Fitting a helical minibinder to a PIN domain protein

The site on this PIN domain protein from Burkholderiaceae posed a problem of mixed chemistry. A broad helical face of aliphatic and aromatic side chains was bordered by arginine, lysine, glutamate and amide groups, so a binder had to bury the oily middle while accommodating a polar rim.

Target sequence: MIGLDTNVLVRYFAQDDKVQSARATALIESLSVETPGYVTQVALVELVWVMTRAYSAAREDVATIIEALLRAKDFSVENSEVVWKALKVFASTKAASLIA

Starting binder, 84 residues: SSSSSEEKAAAILLGIFFGTHELASILKKKKNGEENEEVEEEEEEAKEFLKEQKEKIKENPKGDFSFLSEEELEKLIKFIEELL

A model of the two together, with the target as the first chain:
């Protein structure tokens, strides 16, 4: 199991730097069900921050990225059941009522 | 029950995802030159909301977030504090 930091994930999903994004893709493509990439809670929160702040990701875009990590057999998301429960509400437009 | 604990953890994580996304969106607007009283109020509201989620973690760290190590909990709290 290989720990994936936020920088690798950002380069992979944003594809914003020809060299660094290609390196991130090669690393992620080298993963397997026997040697999966590990994604922590902190990495997910950092990913939300960076994709939104630097790449103007909408809530739906961020939800799609996190869902891809949860569904892919090559990734192991820390406590994925809790993340799934949070994600399903986050993706809906009703998450805004949490502030009210 | 474990189901109730998981629901509380999911609600807090949802709040962190939502608050982080909102604050990042607001700060992106400000970087692009969109500053006014409404944006400043939105920023303070998002920061207060994130602070509330941080405090919920601290109130019951071993109950609601028992699946995280103390090290991981500290990293999560520190990340939120750096946003504030």
């Amino acid at each position: 199991m290989i720990g994936l930091d936020t920088n690798v994930l950002v380069r992979y999903f944003a594809q914003d730097d020809k060299v660094q994004s290609a390196r991130a893709t090669a690393l992620i493509e080298s993963l397997s069900v026997e040697t999966p990439g590990y994604v922590t809670q902190v990495a997910l929160v950092e990913l939300v921050w960076v994709m939104t702040r630097a790449y103007s990701a909408a809530r739906e875009d961020v939800a799609t990225i996190i869902e891809a990590l949860l569904r892919a057999k090559d990734f192991s998301v820390e406590n994925s059941e809790v993340v799934w429960k949070a994600l399903k509400v986050f993706a809906s437009t009703k998450a805004a009522s949490l502030i009210a | 029950s474990s189901s109730s604990s998981e629901e509380k953890a999911a609600a807090i994580l949802l709040g962190i995802f939502f608050g982080t996304h909102e604050l990042a969106s607001i700060l992106k607007k400000k970087k692009n030159g969109e500053e006014n009283e409404e944006v400043e109020e939105e920023e303070e509201e998002a920061k207060e909301f994130l602070k509330e989620q941080k405090e919920k973690i601290k109130e019951n760290p071993k109950g609601d977030f028992s699946f995280l190590s103390e090290e991981e909990l500290e990293k999560l709290i520190k990340f939120i504090e750096e946003l504030l």

All structures here were computed, and every verdict on binding came from a prediction of interface quality, with nothing measured.

At the start, the binder's first helix lay across the site, with F17 among target L44, V45, V48, I66, A86 and F90. Its second helix met target L98 and I99, a loop lay by target Q41, and its third helix reached target V42 and W49. Each mutant was made from the running best, initially this design, and compared with it. Mutations always refer to the binder.

L23I+E72K yielded a much looser predicted binder. In the first helix, I23 touched target W49 as leucine had. In the third, K72 replaced a like-charge approach to target E78 with a salt bridge. These contacts did not explain so large a loss, and neither mutation could be blamed individually. Both were dropped.

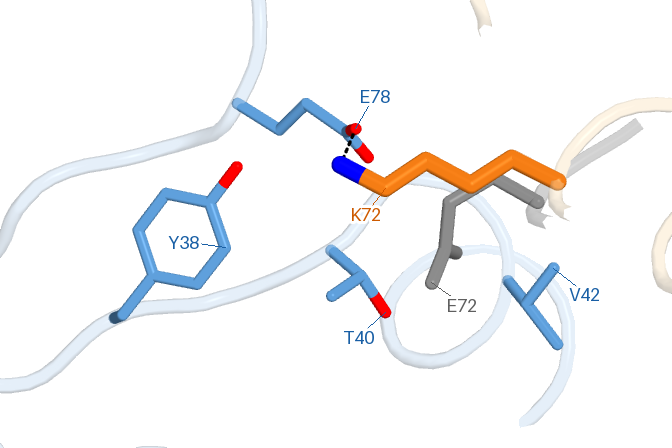
E72K beside target T40, V42 and E78, with the old side chain gray, the new one orange and target residues blue. Here and below, any dashes link polar atoms that lie close in one sampled model; a bond that most other predictions lack is treated as absent in the text.

Predicted binding after A10Y+H21Q+F49I was reduced. Y10 extended from target K85 to A86 and V89, but Q21 lacked the histidine's hydrogen bonds to the backbone of target A57 and R59. In the second helix, I49 gave up target L98 and only grazed I99. Either loss might have mattered, and new polar contacts from binder E22 and K28 did not rescue the mutant, which was discarded.

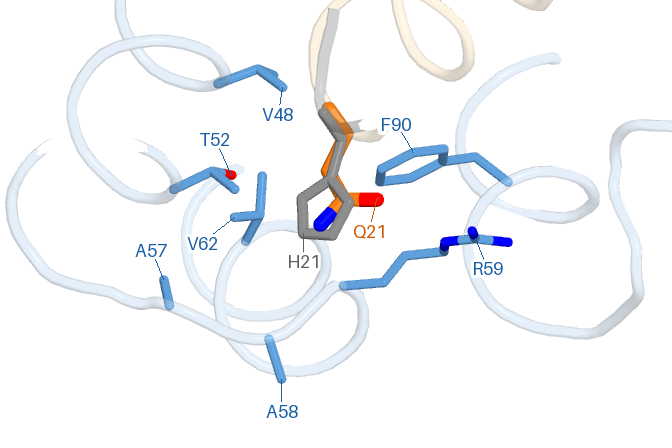
H21Q among target T52, A57, A58, R59 and F90.

Under L14G, interaction with the target was predicted to be favoured. The first-helix leucine had rested against target A86, V89, F90 and L98, whereas glycine only skimmed the first three. Binder F18 gained target R59, and binder T20 lost V45. Removing a hydrophobic side chain usually costs burial, so I inferred that leucine may have crowded this patch, although the contacts did not establish that. L14G became the running best.

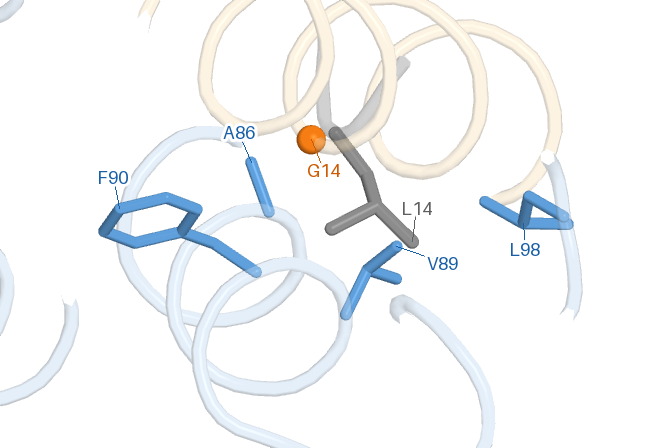
L14G opposite target A86, V89, F90 and L98.

K28R+F67Y was predicted to be beneficial. K28, late in the first helix, had hardly reached the target. R28 hydrogen-bonded to target S56 and the backbone of R53 and A54, despite the nearby positive charge of R53. In the loop, Y67 gave up target V82 but added a hydrogen bond to Q41. Guanidinium and hydroxyl groups plausibly suited these polar edges, though their shares could not be separated. Both were carried forward.

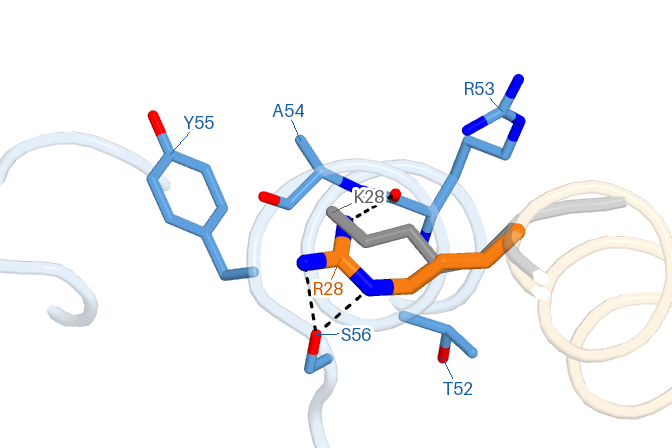
K28R near target R53, A54 and S56.

When T20I+R28K+Y67F was introduced, the model showed looser binding. I20 added target V45 to the threonine's contacts with V48 and W49, while the two reversions removed the hydrogen bonds just gained at both edges. This fitted the idea that at least one of those polar groups helped, although I20 could have carried its own cost. The running best stood.

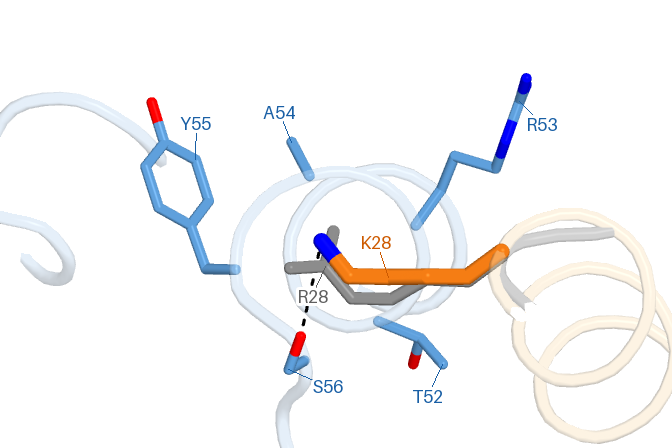
R28K near target R53, A54 and S56.

S25A had essentially no effect on predicted binding. Serine and alanine both merely brushed target T52 from the first helix, so the hydroxyl apparently contributed little. S25 was retained.

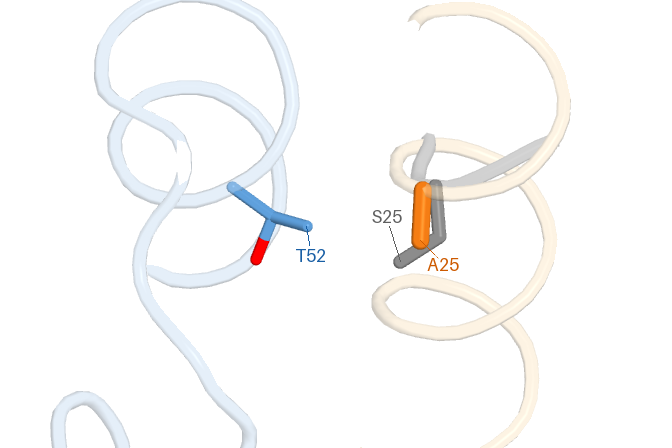
S25A beside target T52.

A24V yielded a binder predicted to be about equivalent to the running best. Valine met target W49, T52 and R53, as alanine had. Binder L23 and L27 lost their hold on W49 while small contacts appeared elsewhere, suggesting that the extra bulk redistributed packing without improving it. A24 stayed.

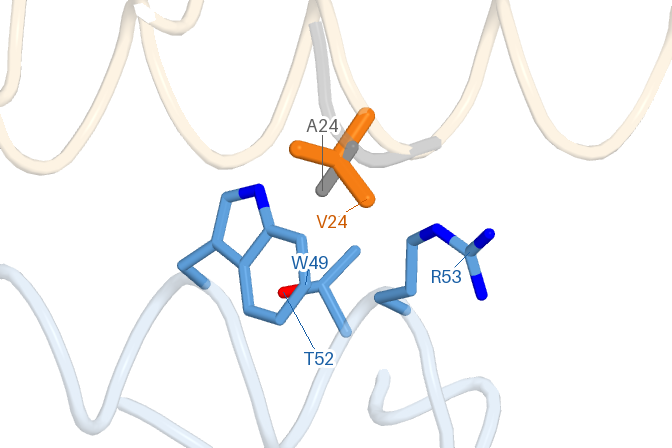
A24V against target W49, T52 and R53.

Binding after S3L+F49I+L68M was improved in the prediction. Position 3, near the N terminus, made no lasting target contact with either residue. I49 kept target L98 and added A95, and M68 in the loop lightly touched target Q41, V42 and E78. Binder F18 also gained target T93, and Y67 gained E78. Isoleucine may have suited this aliphatic patch, but F49I had also appeared in a losing combination and could not take the credit alone. This mutant became the running best.

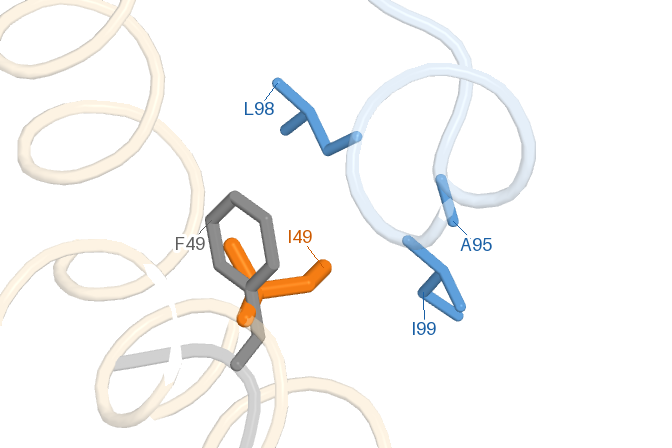
F49I near target A95, L98 and I99.

Under A11L+H21F+R28E, the computed interaction was about unaffected. L11 only skirted target V89 and L98. F21 lost the histidine's backbone hydrogen bonds but added target V62 to its packing, and E28 exchanged the arginine's hydrogen bonds for a salt bridge with target R53. Gains may have offset losses; at least in this combination, neither set of hydrogen bonds was indispensable. Nothing was kept.

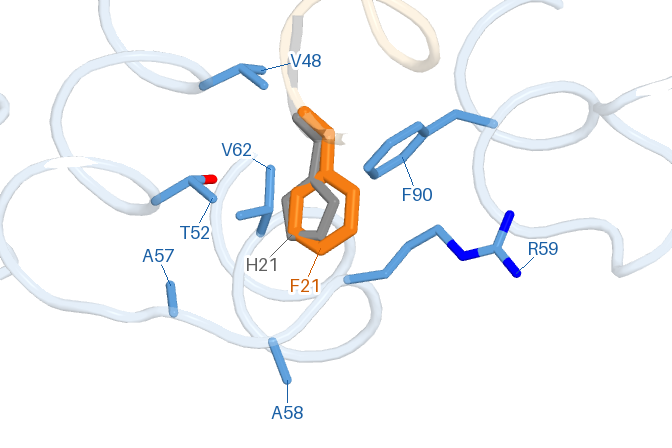
H21F among target T52, A58, R59, V62 and F90.

L13H+F65E was predicted to be detrimental. L13, in the first helix, had lain against target Q41, V83 and A86. Histidine left the latter two, touched V82 and hydrogen-bonded to Q41, while binder Y67 lost both its bond and its packing with Q41. E65 lost the phenylalanine's faint contact with that same glutamine. H13 may have competed with Y67, though E65 could also have disturbed the loop. Both were rejected.

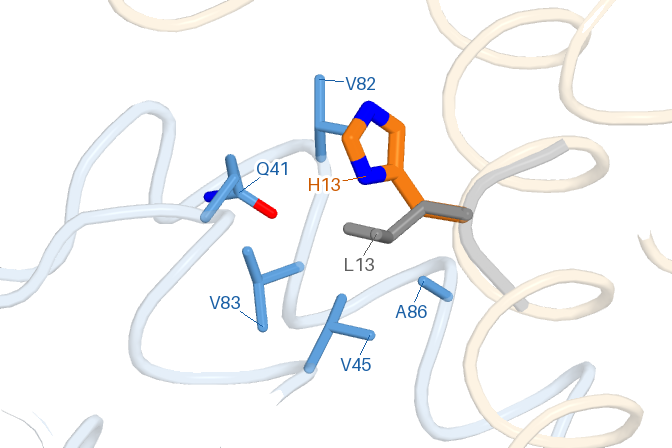
L13H near target Q41, V82, V83 and A86.

With E6T introduced, predicted binding held steady. Threonine, early in the first helix, touched target E81 and K85 but could not maintain the glutamate's salt bridge with K85. That peripheral ion pair seemed worth little, as is common where water competes for charges. E6 remained.

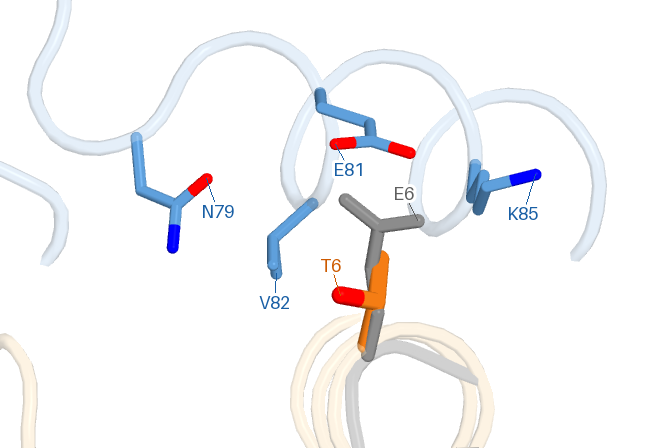
E6T beside target E81 and K85.

Y67H weakened predicted binding. Histidine still hydrogen-bonded to target Q41 and added a bond to N79, but it lost the tyrosine's packing against Q41 and E78. Because this mutation came alone, it suggested that hydrogen bonding was insufficient here and that the larger ring's coverage mattered. Y67 was kept.

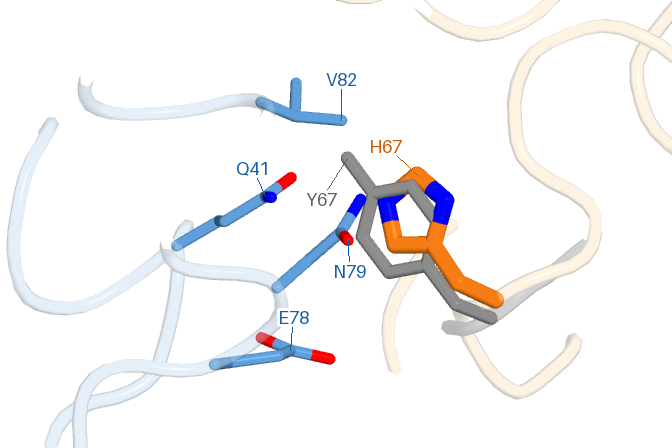
Y67H among target Q41, E78 and N79.

K31I+L83T yielded a predicted binder comparable to the running best. I31 removed a positive charge near target R53 and scarcely touched that residue. T83, at the end of the third helix, still met target W49. Neither the repulsion nor the full leucine side chain appeared important, and the pair was not adopted.

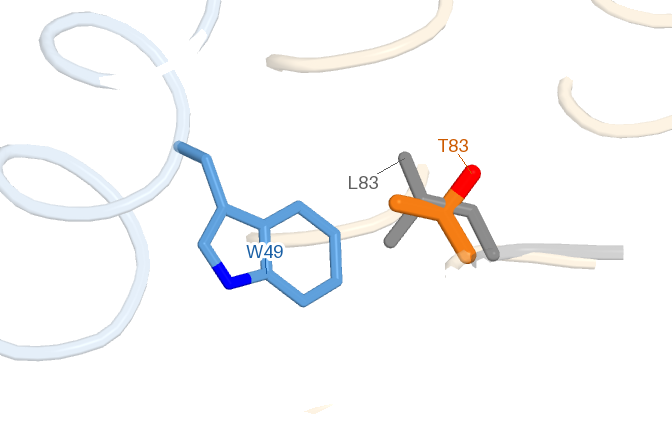
L83T beside target W49.

Computed binding after L27V was essentially unchanged. The shorter side chain still reached target W49 and R53 from the first helix, which probably explained the tolerance. L27 stayed.

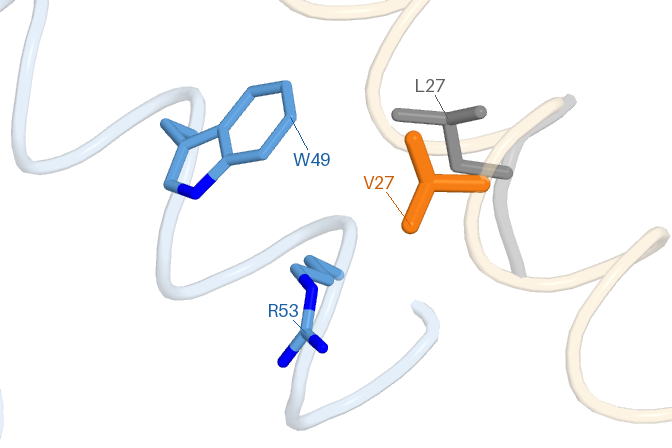
L27V against target W49 and R53.

Under A11L+R28K+K31E, interaction with the target was predicted to be largely unaffected. L11 again made only glancing contact, and K28 lost the arginine's hydrogen bonds, while E31 turned repulsion from target R53 into a salt bridge. The bridge may have compensated, or R28 may have mattered less than its bonds implied. The running best was unchanged.

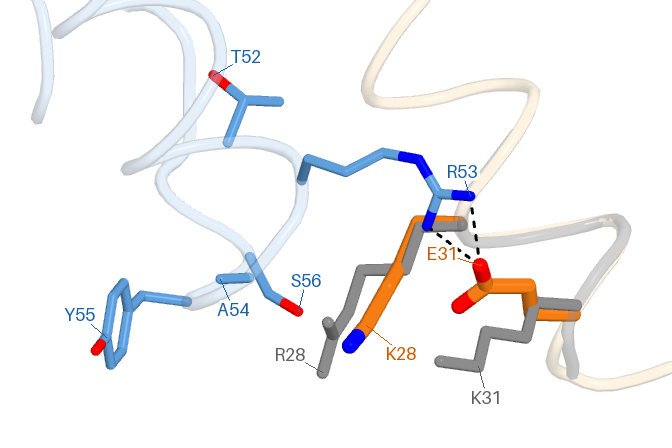
R28K+K31E near target R53, A54 and S56.

F18L+Y67L was predicted to be harmful to binding. In the first helix, L18 kept target F90, T93 and A95 but lost R59 and L98. L67 retained only target N79, giving up E78, Q41 and the hydrogen bond. Given Y67H, I suspected the loop mutation, though this pair alone could not settle it. Both were dropped.

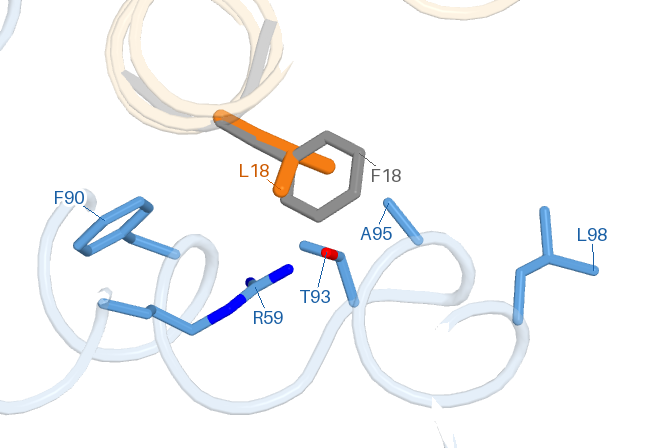
F18L among target R59, F90, T93, A95 and L98.

When L13V+F18L was introduced, modelled binding stayed about level. V13 kept only target A86, and L18 met target R59, F90 and T93. Smaller hydrophobic residues thus seemed acceptable at both positions. Unlike histidine, valine offered target Q41 no competing hydrogen bond, which might explain the difference at position 13. The mutant was not taken forward.

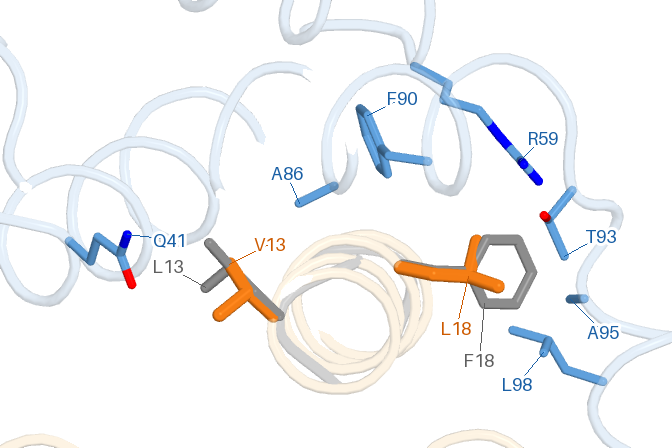
L13V+F18L near target Q41, R59, A86, F90 and T93.

F18L alone had no appreciable effect on predicted binding. Leucine preserved the contacts with target R59, F90, T93 and L98, losing only A95. An aromatic ring was apparently unnecessary here, which pointed to Y67L as the likelier cause of the loss in F18L+Y67L. F18 was retained.

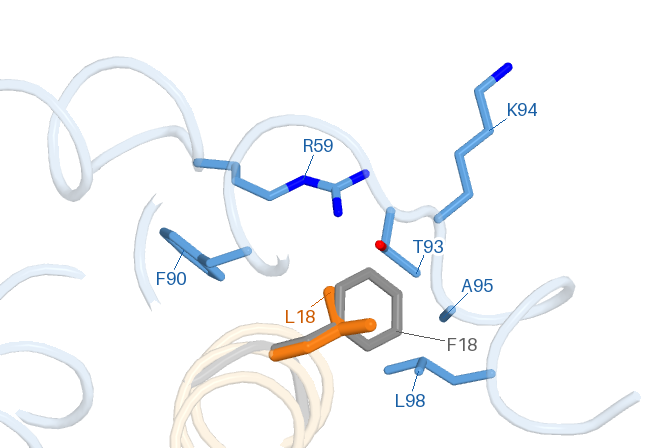
F18L near target R59, F90, T93 and L98.

L27E+E52Q yielded a binder predicted to match the running best fairly closely. E27 kept contact with target W49 and R53 and formed a salt bridge with R53. Binder Q52, in the second helix, remained at the fringe of target L98. Once again, pairing a carboxylate with R53 brought no net gain, perhaps because of the cost of shedding water. Neither mutation was kept.

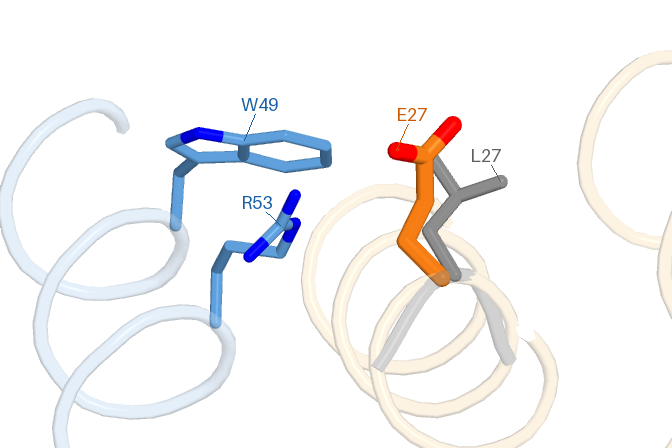
L27E beside target W49 and R53.

The overall best was therefore the design reached with S3L+F49I+L68M, which also carried L14G and K28R+F67Y. It was predicted to bind far better than the start, with a confidently modelled interface.

Final binder: SSLSSEEKAAAILGGIFFGTHELASILRKKKNGEENEEVEEEEEEAKEILKEQKEKIKENPKGDFSYMSEEELEKLIKFIEELL

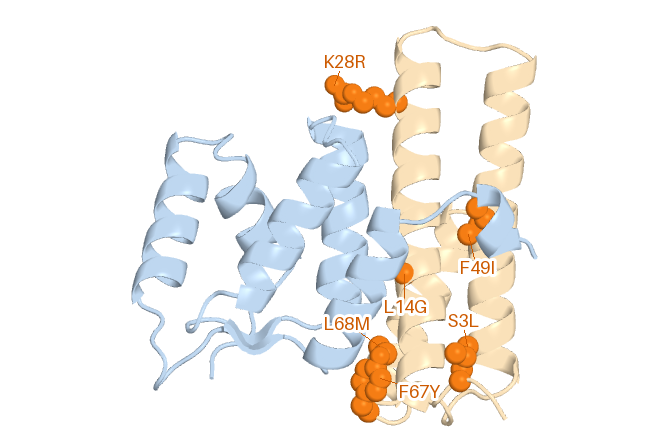
The final complex, with the target pale blue, the binder pale orange and side chains that differ from the start as orange spheres.

The predictions favoured a binder that laid a hydrophobic helix along this face without overfilling it. Binder F17 occupied the central pocket, I16 covered target V45, and T20, L23, A24, L27, F79 and L83 surrounded target W49. I16, F17 and F79 were never varied, so their importance was inferred from structure alone. Positions 13 and 18 accepted somewhat smaller hydrophobic residues, and isoleucine at binder position 49 served against target A95 and L98 in the best combination. H21 combined packing with backbone hydrogen bonds, and phenylalanine was tolerated there in one combination.

The clearest preferences were for glycine over leucine at position 14, opposite target A86, V89 and F90, and for tyrosine at position 67, where it both covered and hydrogen-bonded to target Q41. R28 fitted the backbone around target R53 and A54, but was replaceable when the mutant supplied a nearby salt bridge. The predictions argued against shrinking Y67 and, less certainly, against histidine at 13, glutamine at 21 and the L23I+E72K pair. They gave little reason to chase salt bridges at the rim, since no mutant that added one was predicted to bind better.